# Shaping a nanobody against a chromo domain-containing protein

The target, a eukaryotic chromo domain-containing protein or one domain of it: MAGAAVENGGEDKRAAEGGMNADESPYSEGDRVMIPLHSLIYEAKIEKSAFDSKNGWKYFVHYMGWNKKYDEWMPYASLKKFDDSVKLTKPRQQGAQQKKRKREVSDEDFENMCKISLPTLMKNKLVEEWDAITRDGKLIDLPKTKEATVGQILAQFEELVESREPWPEICSGLKGYFNKTLKTMLLYPQEREQADKLLKGKTLPSDVYGAEHLVRLFLKLPAILPYTNLNEESLVALVARLQSIVTFIKEQAATLYDEL

The starting nanobody: QVQLVESGGGLVQAGGSLRLSCAASGYTDSIDYTGWYRQAPGKERELVAGISNEDGSTYYADSVKGRFTISRDNAKNTVYLQMNSLKPEDTAVYYCAAFEFIYWLQAYWGQGTQVTVSS

This is the structural model for those sequences.
Amino acid sequence: MAGAAVENGGEDKRAAEGGMNADESPYSEGDRVMIPLHSLIYEAKIEKSAFDSKNGWKYFVHYMGWNKKYDEWMPYASLKKFDDSVKLTKPRQQGAQQKKRKREVSDEDFENMCKISLPTLMKNKLVEEWDAITRDGKLIDLPKTKEATVGQILAQFEELVESREPWPEICSGLKGYFNKTLKTMLLYPQEREQADKLLKGKTLPSDVYGAEHLVRLFLKLPAILPYTNLNEESLVALVARLQSIVTFIKEQAATLYDEL
Amino acid sequence: QVQLVESGGGLVQAGGSLRLSCAASGYTDSIDYTGWYRQAPGKERELVAGISNEDGSTYYADSVKGRFTISRDNAKNTVYLQMNSLKPEDTAVYYCAAFEFIYWLQAYWGQGTQVTVSS
């Protein structure tokens, strides 16, 4: 009797209860919803719904304005009712006037030009980290040793290339972007409390975090780069240079990665 | 959107061999990496072998190097794990896992197949 009044004791009182009723889905196919991710809010459309007796309702969503390859299943608790008054994150419309282009480069070909290939070692590390952090509740030990921080990784690479142009600008830009995006894009929810404790005051993510998190940025860049103002030639050149940094990290992996 | 079906598990004597298969169906063109994991009772799941869909390069855990071989048949969307010189400590449920690295890491898991190596 008392258990009926207490739902799992100690659990968050989110609106998850509405999503556990198998008889009625809170959202219907075609509904517009908002999805808060990493401090940003995205507009999406419900494409499919399914009920899971363990986890409740889940929805296959399409992010409005994004490629269908980003469509994914989301639990009920991750969705919010669409609200016109909320500022939404939309993909930047690159060169709307450039829609006059013929068939020289398709959107799909343009995205392929921005692909950054990860060595198998890094793919293994990403999977191991994802599994350990999200399923086993483990965390990467932080701060990284002095020599293994993002700032030092990029400094070591810049030294290797003898500060030749354009490497100082590339490294500085990558470091700056890492610092701006670490908390919003590069953390699993399970890592957020750790980041809040470590990134107080003027402490930069690049002085605390290392290869494990930098590689996550490389995973996300292909989806971001097509929406910059860089022309095709500049994007190809940038991607090639980022690829060189990936190779450097691979070659130094024994000293840059911690075991979980 | 990706479904994985493992097969090939069973009971085998120490020193014997088994070949596991992982057939993938659905939207498989975005899969970047396929791996075999194993989990024995009371232990954490471990990556045993992996293969990159991009260039076919492979990974092996130290405990299985020289004994296990991962391979891929692209025409069948199937990944194999050839397990030779099996030892009792190889006894576990073996899981196939497929991974996409497009913006988010997305994992797909099979239901697993039991491998039991008797001494």

The site is largely helical. One stretch of the target presents T120, K123, N124, L126, V127, E128, W130 and D131, followed by R135 and D136. Nearby lie M185, R216, L219 and K220, along with loops at S117–P119 and L186–Y188. Nanobody residues are numbered sequentially along the chain, not by an antibody scheme.

All structures here are computed, and each mutation's effect is inferred from a prediction of the interface, not measured. Every mutant is built on and compared with the current lead, initially the starting nanobody.

## N53S

What does a smaller polar residue do at this CDR2 position? N53S is predicted to be tolerated, with about no change. Neither asparagine nor serine makes a steady contact with the target, which probably explains the indifference. The starting design remains the current lead.

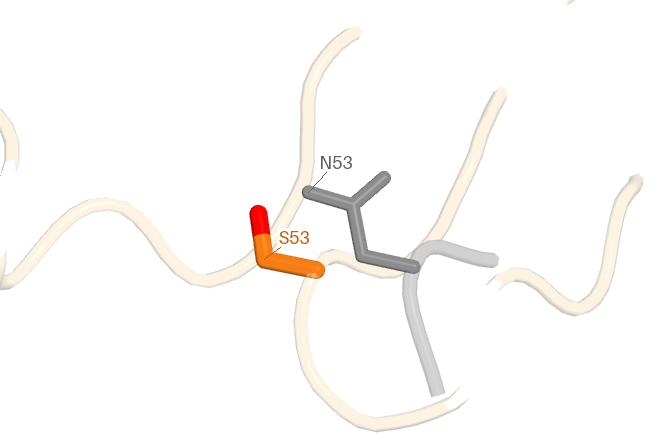
N53S, with the old side chain in gray and the new in orange; target residues, blue in these close-ups, are too distant to appear here. In every panel, a dashed line is a polar contact in that particular model; some don't hold up in repeat predictions, and the text doesn't count them.

## F99Y

Can CDR3 take one extra hydroxyl group? The predicted effect of F99Y is negative. The binder's F99 rests against the target's V127, and with tyrosine the complex has no reliable placement. The hydroxyl may crowd this nonpolar contact or be buried without a partner. The mutation is dropped.

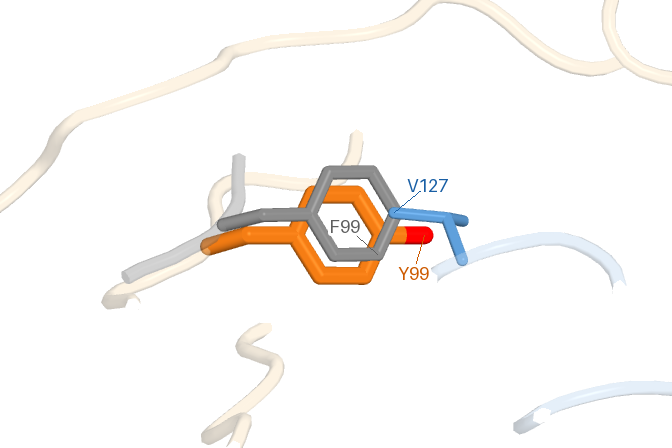
F99Y beside the target's V127.

## D32Q/F101E

What if CDR1 loses a negative charge and CDR3 gains one? D32Q/F101E is predicted to be severely damaging and is discarded. The binder's D32 only grazes the target's K123, whereas F101 lies against K123, L126, V127 and L219. The mutant cannot be positioned with confidence. A carboxylate in that mostly greasy patch is the likelier culprit, though the two mutations are not separated.

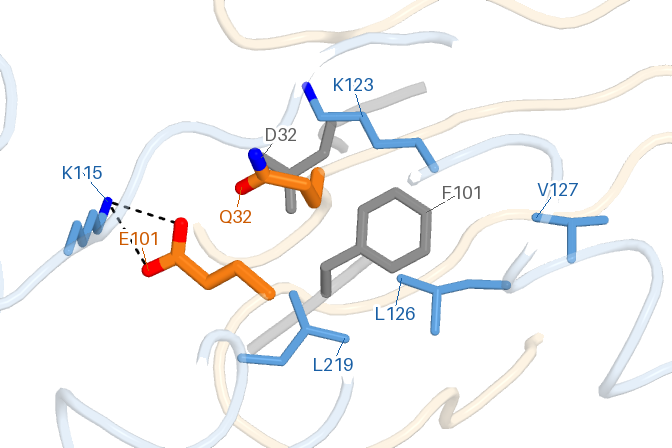
D32Q/F101E with the target's K115, K123, L126, V127 and L219.

## F101W

How does a larger aromatic ring fare at position 101? The predicted effect is strongly negative, so phenylalanine stays. Its contacts with the target's K123, L126, V127 and L219 give way to an uncertain binding arrangement. Tryptophan is also hydrophobic, which suggests that size and shape matter here as well as chemistry.

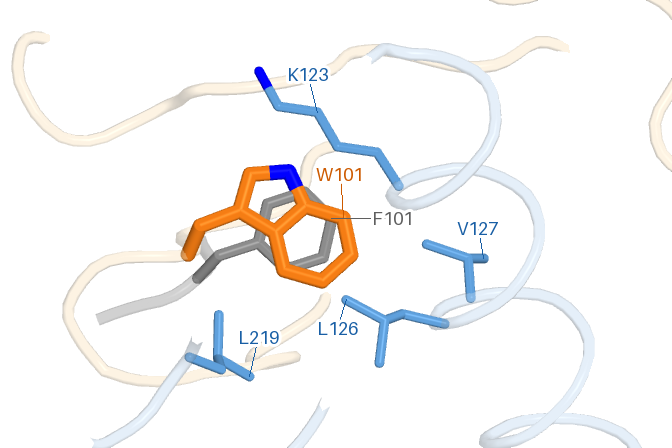
F101W laid onto the earlier pose, among the target's K123, L126, V127 and L219.

## E100D/Y103I/W104N

What follows from shrinking three CDR3 residues together? This mutant is predicted to be highly damaging and is set aside. The binder's E100 has no steady partner, and W104 just brushes the target's E72. Y103, however, packs against M185, K220 and A223 and forms a backbone hydrogen bond to K220. No dependable pose emerges for the mutant. Losing two aromatic rings may remove packing or reshape the loop.

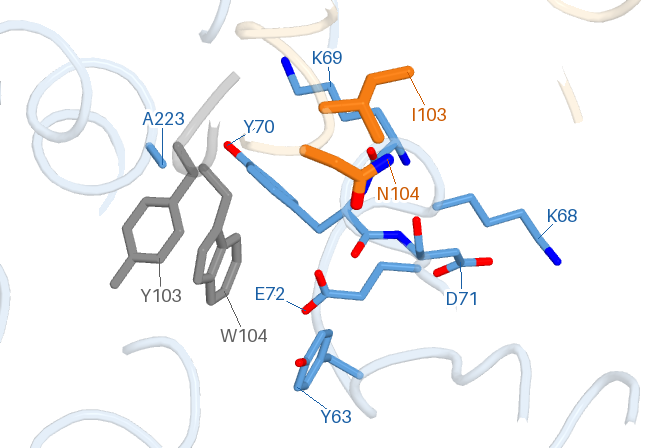
Y103I and W104N laid onto the earlier pose, near target residues including K69, Y70, E72 and A223.

## F101A/A107Y

Can an aromatic ring move from one CDR3 position to another? The predicted effect of F101A/A107Y is sharply negative, and neither mutation is kept. Alanine removes the ring that fills the target's patch around L126 and V127, while tyrosine adds bulk where the binder's A107 already meets W130. With the mutant's placement unresolved, a cavity, a clash or both could be responsible.

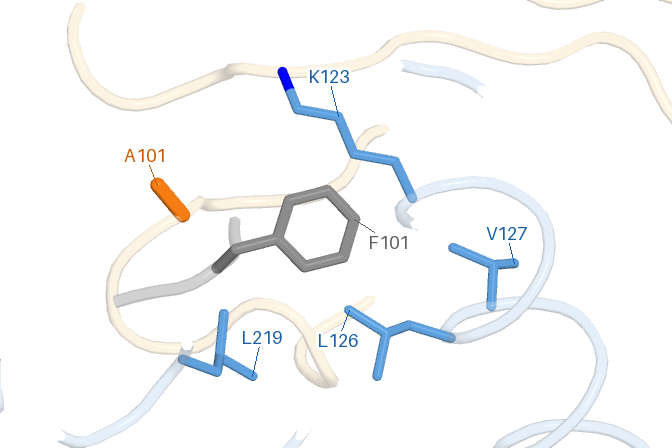
F101A laid onto the earlier pose, facing the target's K123, L126, V127 and L219.

## S57R/Y59M/Y103A

What about two CDR2 mutations alongside an alanine in CDR3? The combination is predicted to be very damaging and goes no further. In the current lead, S57 hydrogen-bonds to the target's T120, Y59 leans on N124, and Y103 reaches M185, K220 and A223. The mutant yields no trustworthy pose. Three contact points change at once, so none can be blamed alone.

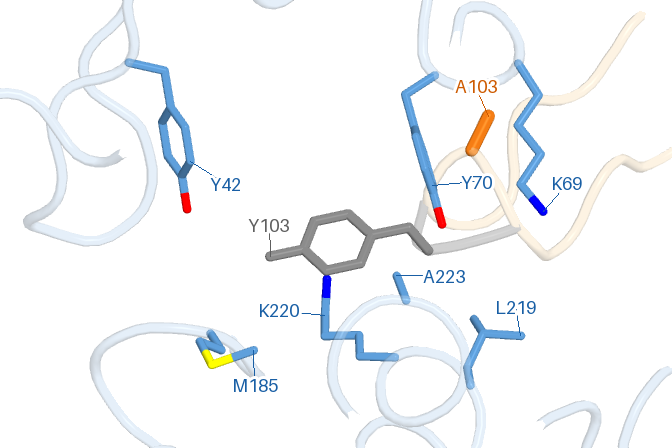
Y103A laid onto the earlier pose, near target residues including M185, L219, K220 and A223.

## F99I/F101L/Y103D

Can two aliphatic side chains and an acid stand in for three CDR3 aromatics? The predicted effect is negative, leaving the current lead in place. The original rings cover the target from V127 across to K220, and without them the docking is uncertain. Isoleucine and leucine remain hydrophobic but may fit less well than flat rings, and the new charge at 103 could also contribute.

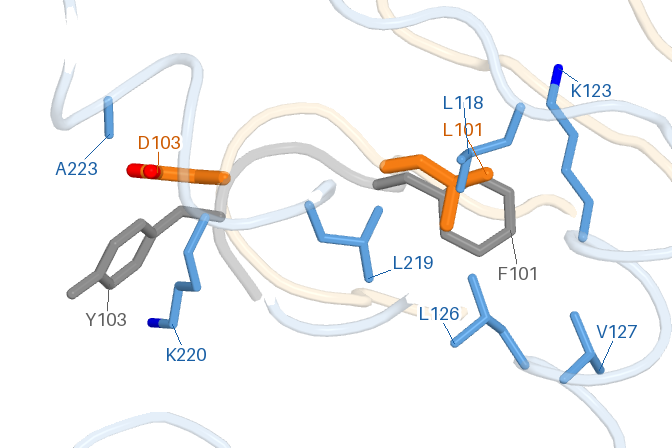
F101L and Y103D with target residues including K123, L126, V127, L219 and K220.

## E54D/T58I/Y103A

How does the binder respond to a shorter acid and an isoleucine in CDR2, with alanine at 103? This mutant is predicted to be damaging and is not retained. The binder's E54 hydrogen-bonds to the target's S117 and forms a salt bridge with K123, while T58 scarcely reaches T120. Again the complex has no convincing arrangement. Every mutant so far that replaces Y103 fares worse, hinting that it supports the starting pose, but it never changes alone.

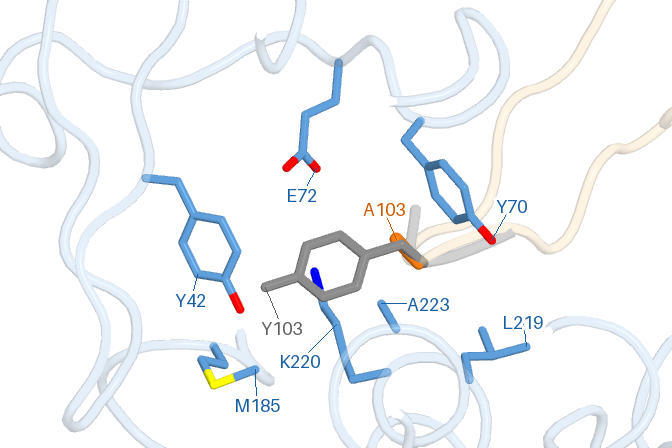
Y103A near target residues including M185, L219, K220 and A223.

## Y59W

What does a larger aromatic ring do in CDR2? Y59W is predicted to be strongly advantageous, and it becomes the current lead. Like tyrosine, tryptophan packs against the target's N124, but the whole pose shifts. The binder gains packing of D32 on K123, Y33 on V127 and R45 on R135. It gives up L47 against N124, the S57 hydrogen bond to T120, and Y103's packing on K220. The broader ring may seat the nanobody better along the helix, spreading the benefit beyond position 59.

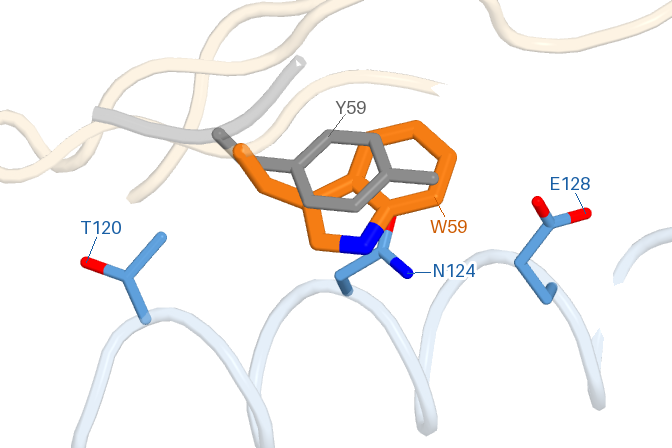
Y59W with the target's T120, N124 and E128.

## S52G/E54D/T58A

What happens when three CDR2 side chains get smaller? The predicted effect is positive, and all three mutations join Y59W in the current lead. The binder's S52 hydrogen-bonds to the target's K123, whereas G52 bonds to T120 through its backbone. D54 keeps the S117 hydrogen bond and K123 salt bridge, and position 58 still only skims T120.

Elsewhere, the binder's D55 gains a hydrogen bond to T120 and Y37 gains one to D131. D32 trades its packing and salt bridge with K123 for a backbone hydrogen bond. Smaller side chains may let the loop settle closer, though the credit belongs to the group. E54D has now appeared in both a worse and a better mutant, so context matters.

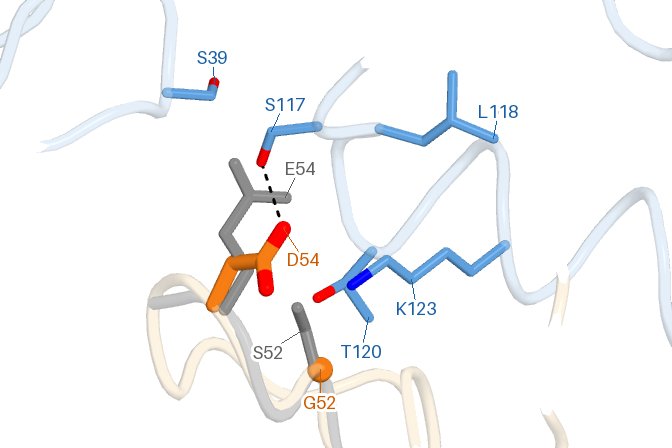
S52G and E54D, with the old binder laid onto the new pose, near the target's S39, S117, L118, T120 and K123.

## L105A

Is a methyl group enough at this CDR3 position? L105A is predicted to be damaging, so leucine remains. The binder's L105 packs against the target's V127 and W130, while alanine hardly reaches W130 and Y188. The D32–K123, Y33–T120 and Y37–D131 contacts between binder and target also disappear, suggesting that lost nonpolar packing here loosens the wider interface.

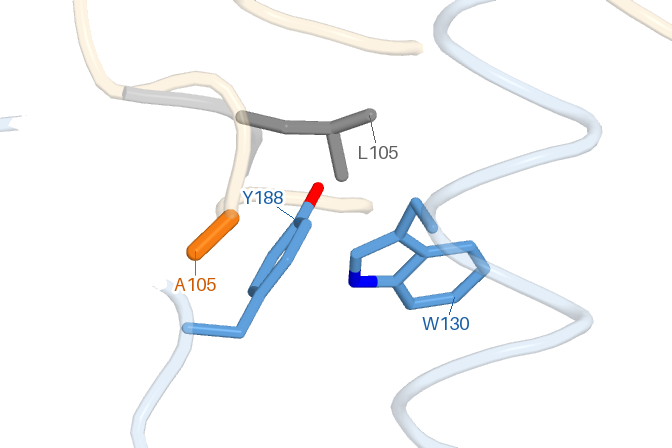
L105A, with the old binder laid onto the new pose, beside the target's W130 and Y188.

## D54L/L105M

What comes of leucine in CDR2 paired with methionine in CDR3? The predicted effect is negative, and the current lead stands. The binder's M105 keeps leucine's contacts with the target's V127 and W130 and adds L126. L54 packs on S117 but cannot make aspartate's hydrogen bond to it or the salt bridge to K123. That polar loss is the more plausible cause, although neither mutation is tested alone.

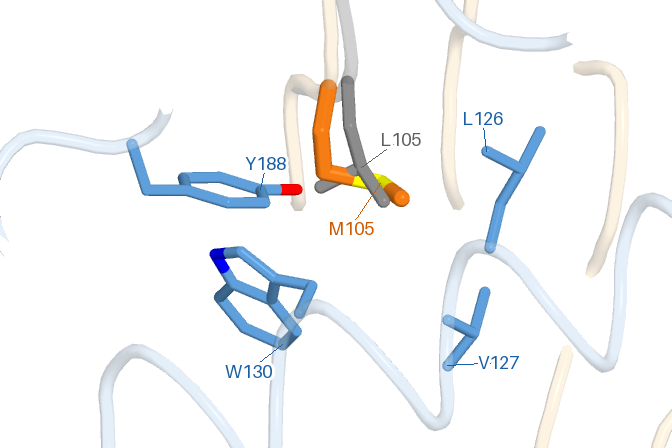
L105M, with the old binder laid onto the new pose, near the target's L126, V127, W130 and Y188.

## W104F/L105P

How does CDR3 take a smaller aromatic followed by proline? W104F/L105P is predicted to be advantageous, and both mutations are carried forward. In the current lead, W104 lies against the target's L186, Y188, R216 and K220. F104 concentrates on the loop of L186, L187 and Y188. At 105, proline keeps the W130 contact and exchanges V127 for L126.

In CDR2, D54 gains packing on S117 and a hydrogen bond to the L118 backbone, and D55 meets P119, while Y33 in CDR1 loses its packing on T120. Proline may stiffen CDR3 while preserving nonpolar contact, but its share cannot be separated from phenylalanine's.

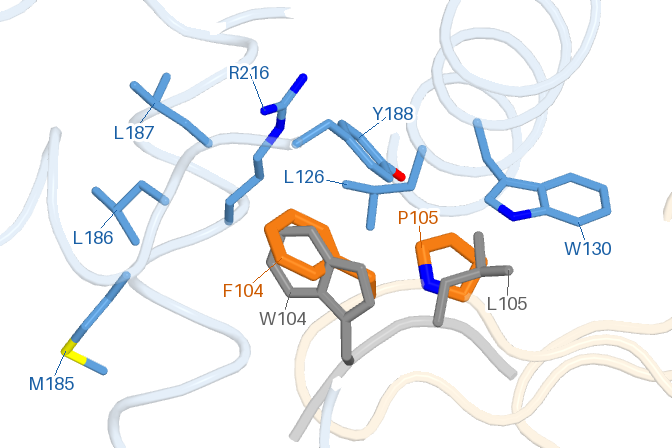
W104F/L105P, with the old binder laid onto the new pose, among target residues including L126, W130, L186, L187 and Y188.

## The resulting design

The best design overall carries S52G/E54D/T58A/Y59W/W104F/L105P. It is predicted to be far better than the start, with a confidently modelled interface.

Its sequence: QVQLVESGGGLVQAGGSLRLSCAASGYTDSIDYTGWYRQAPGKERELVAGIGNDDGSAWYADSVKGRFTISRDNAKNTVYLQMNSLKPEDTAVYYCAAFEFIYFPQAYWGQGTQVTVSS

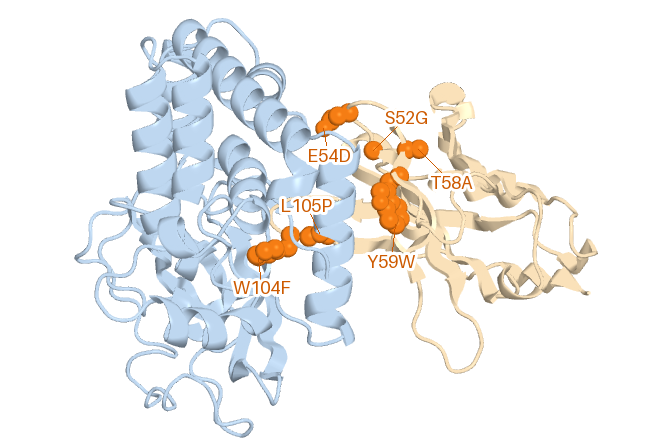
The final complex, with the target in pale blue, the binder in pale orange and side chains that differ from the start as orange spheres.

## What this target wants from a binder

The predictions favor a closely fitted nonpolar CDR3. The binder's F99 and F101 cover the target's surface around L126, V127 and L219, and F104 meets L186–Y188. P105, A107 and framework W109 gather around the target's W130.

Beside this core, they favor tryptophan at binder position 59, which joins Y33 in packing against and hydrogen-bonding to the target's N124. CDR2 does well with compact residues: G52, D55 and S57 hydrogen-bond to T120, and D54 pairs with K123. Framework Y37 and R45 supply polar partners for the target's D131.

The predictions argue against tyrosine at 99, tryptophan at 101 and alanine at 105. Less directly, since these mutations come in groups, they disfavor other replacements for F101 and a nonpolar residue at 54. Replacing Y103 accompanies worse predictions in the starting pose, but it is not among the final contacts, so its later importance is uncertain.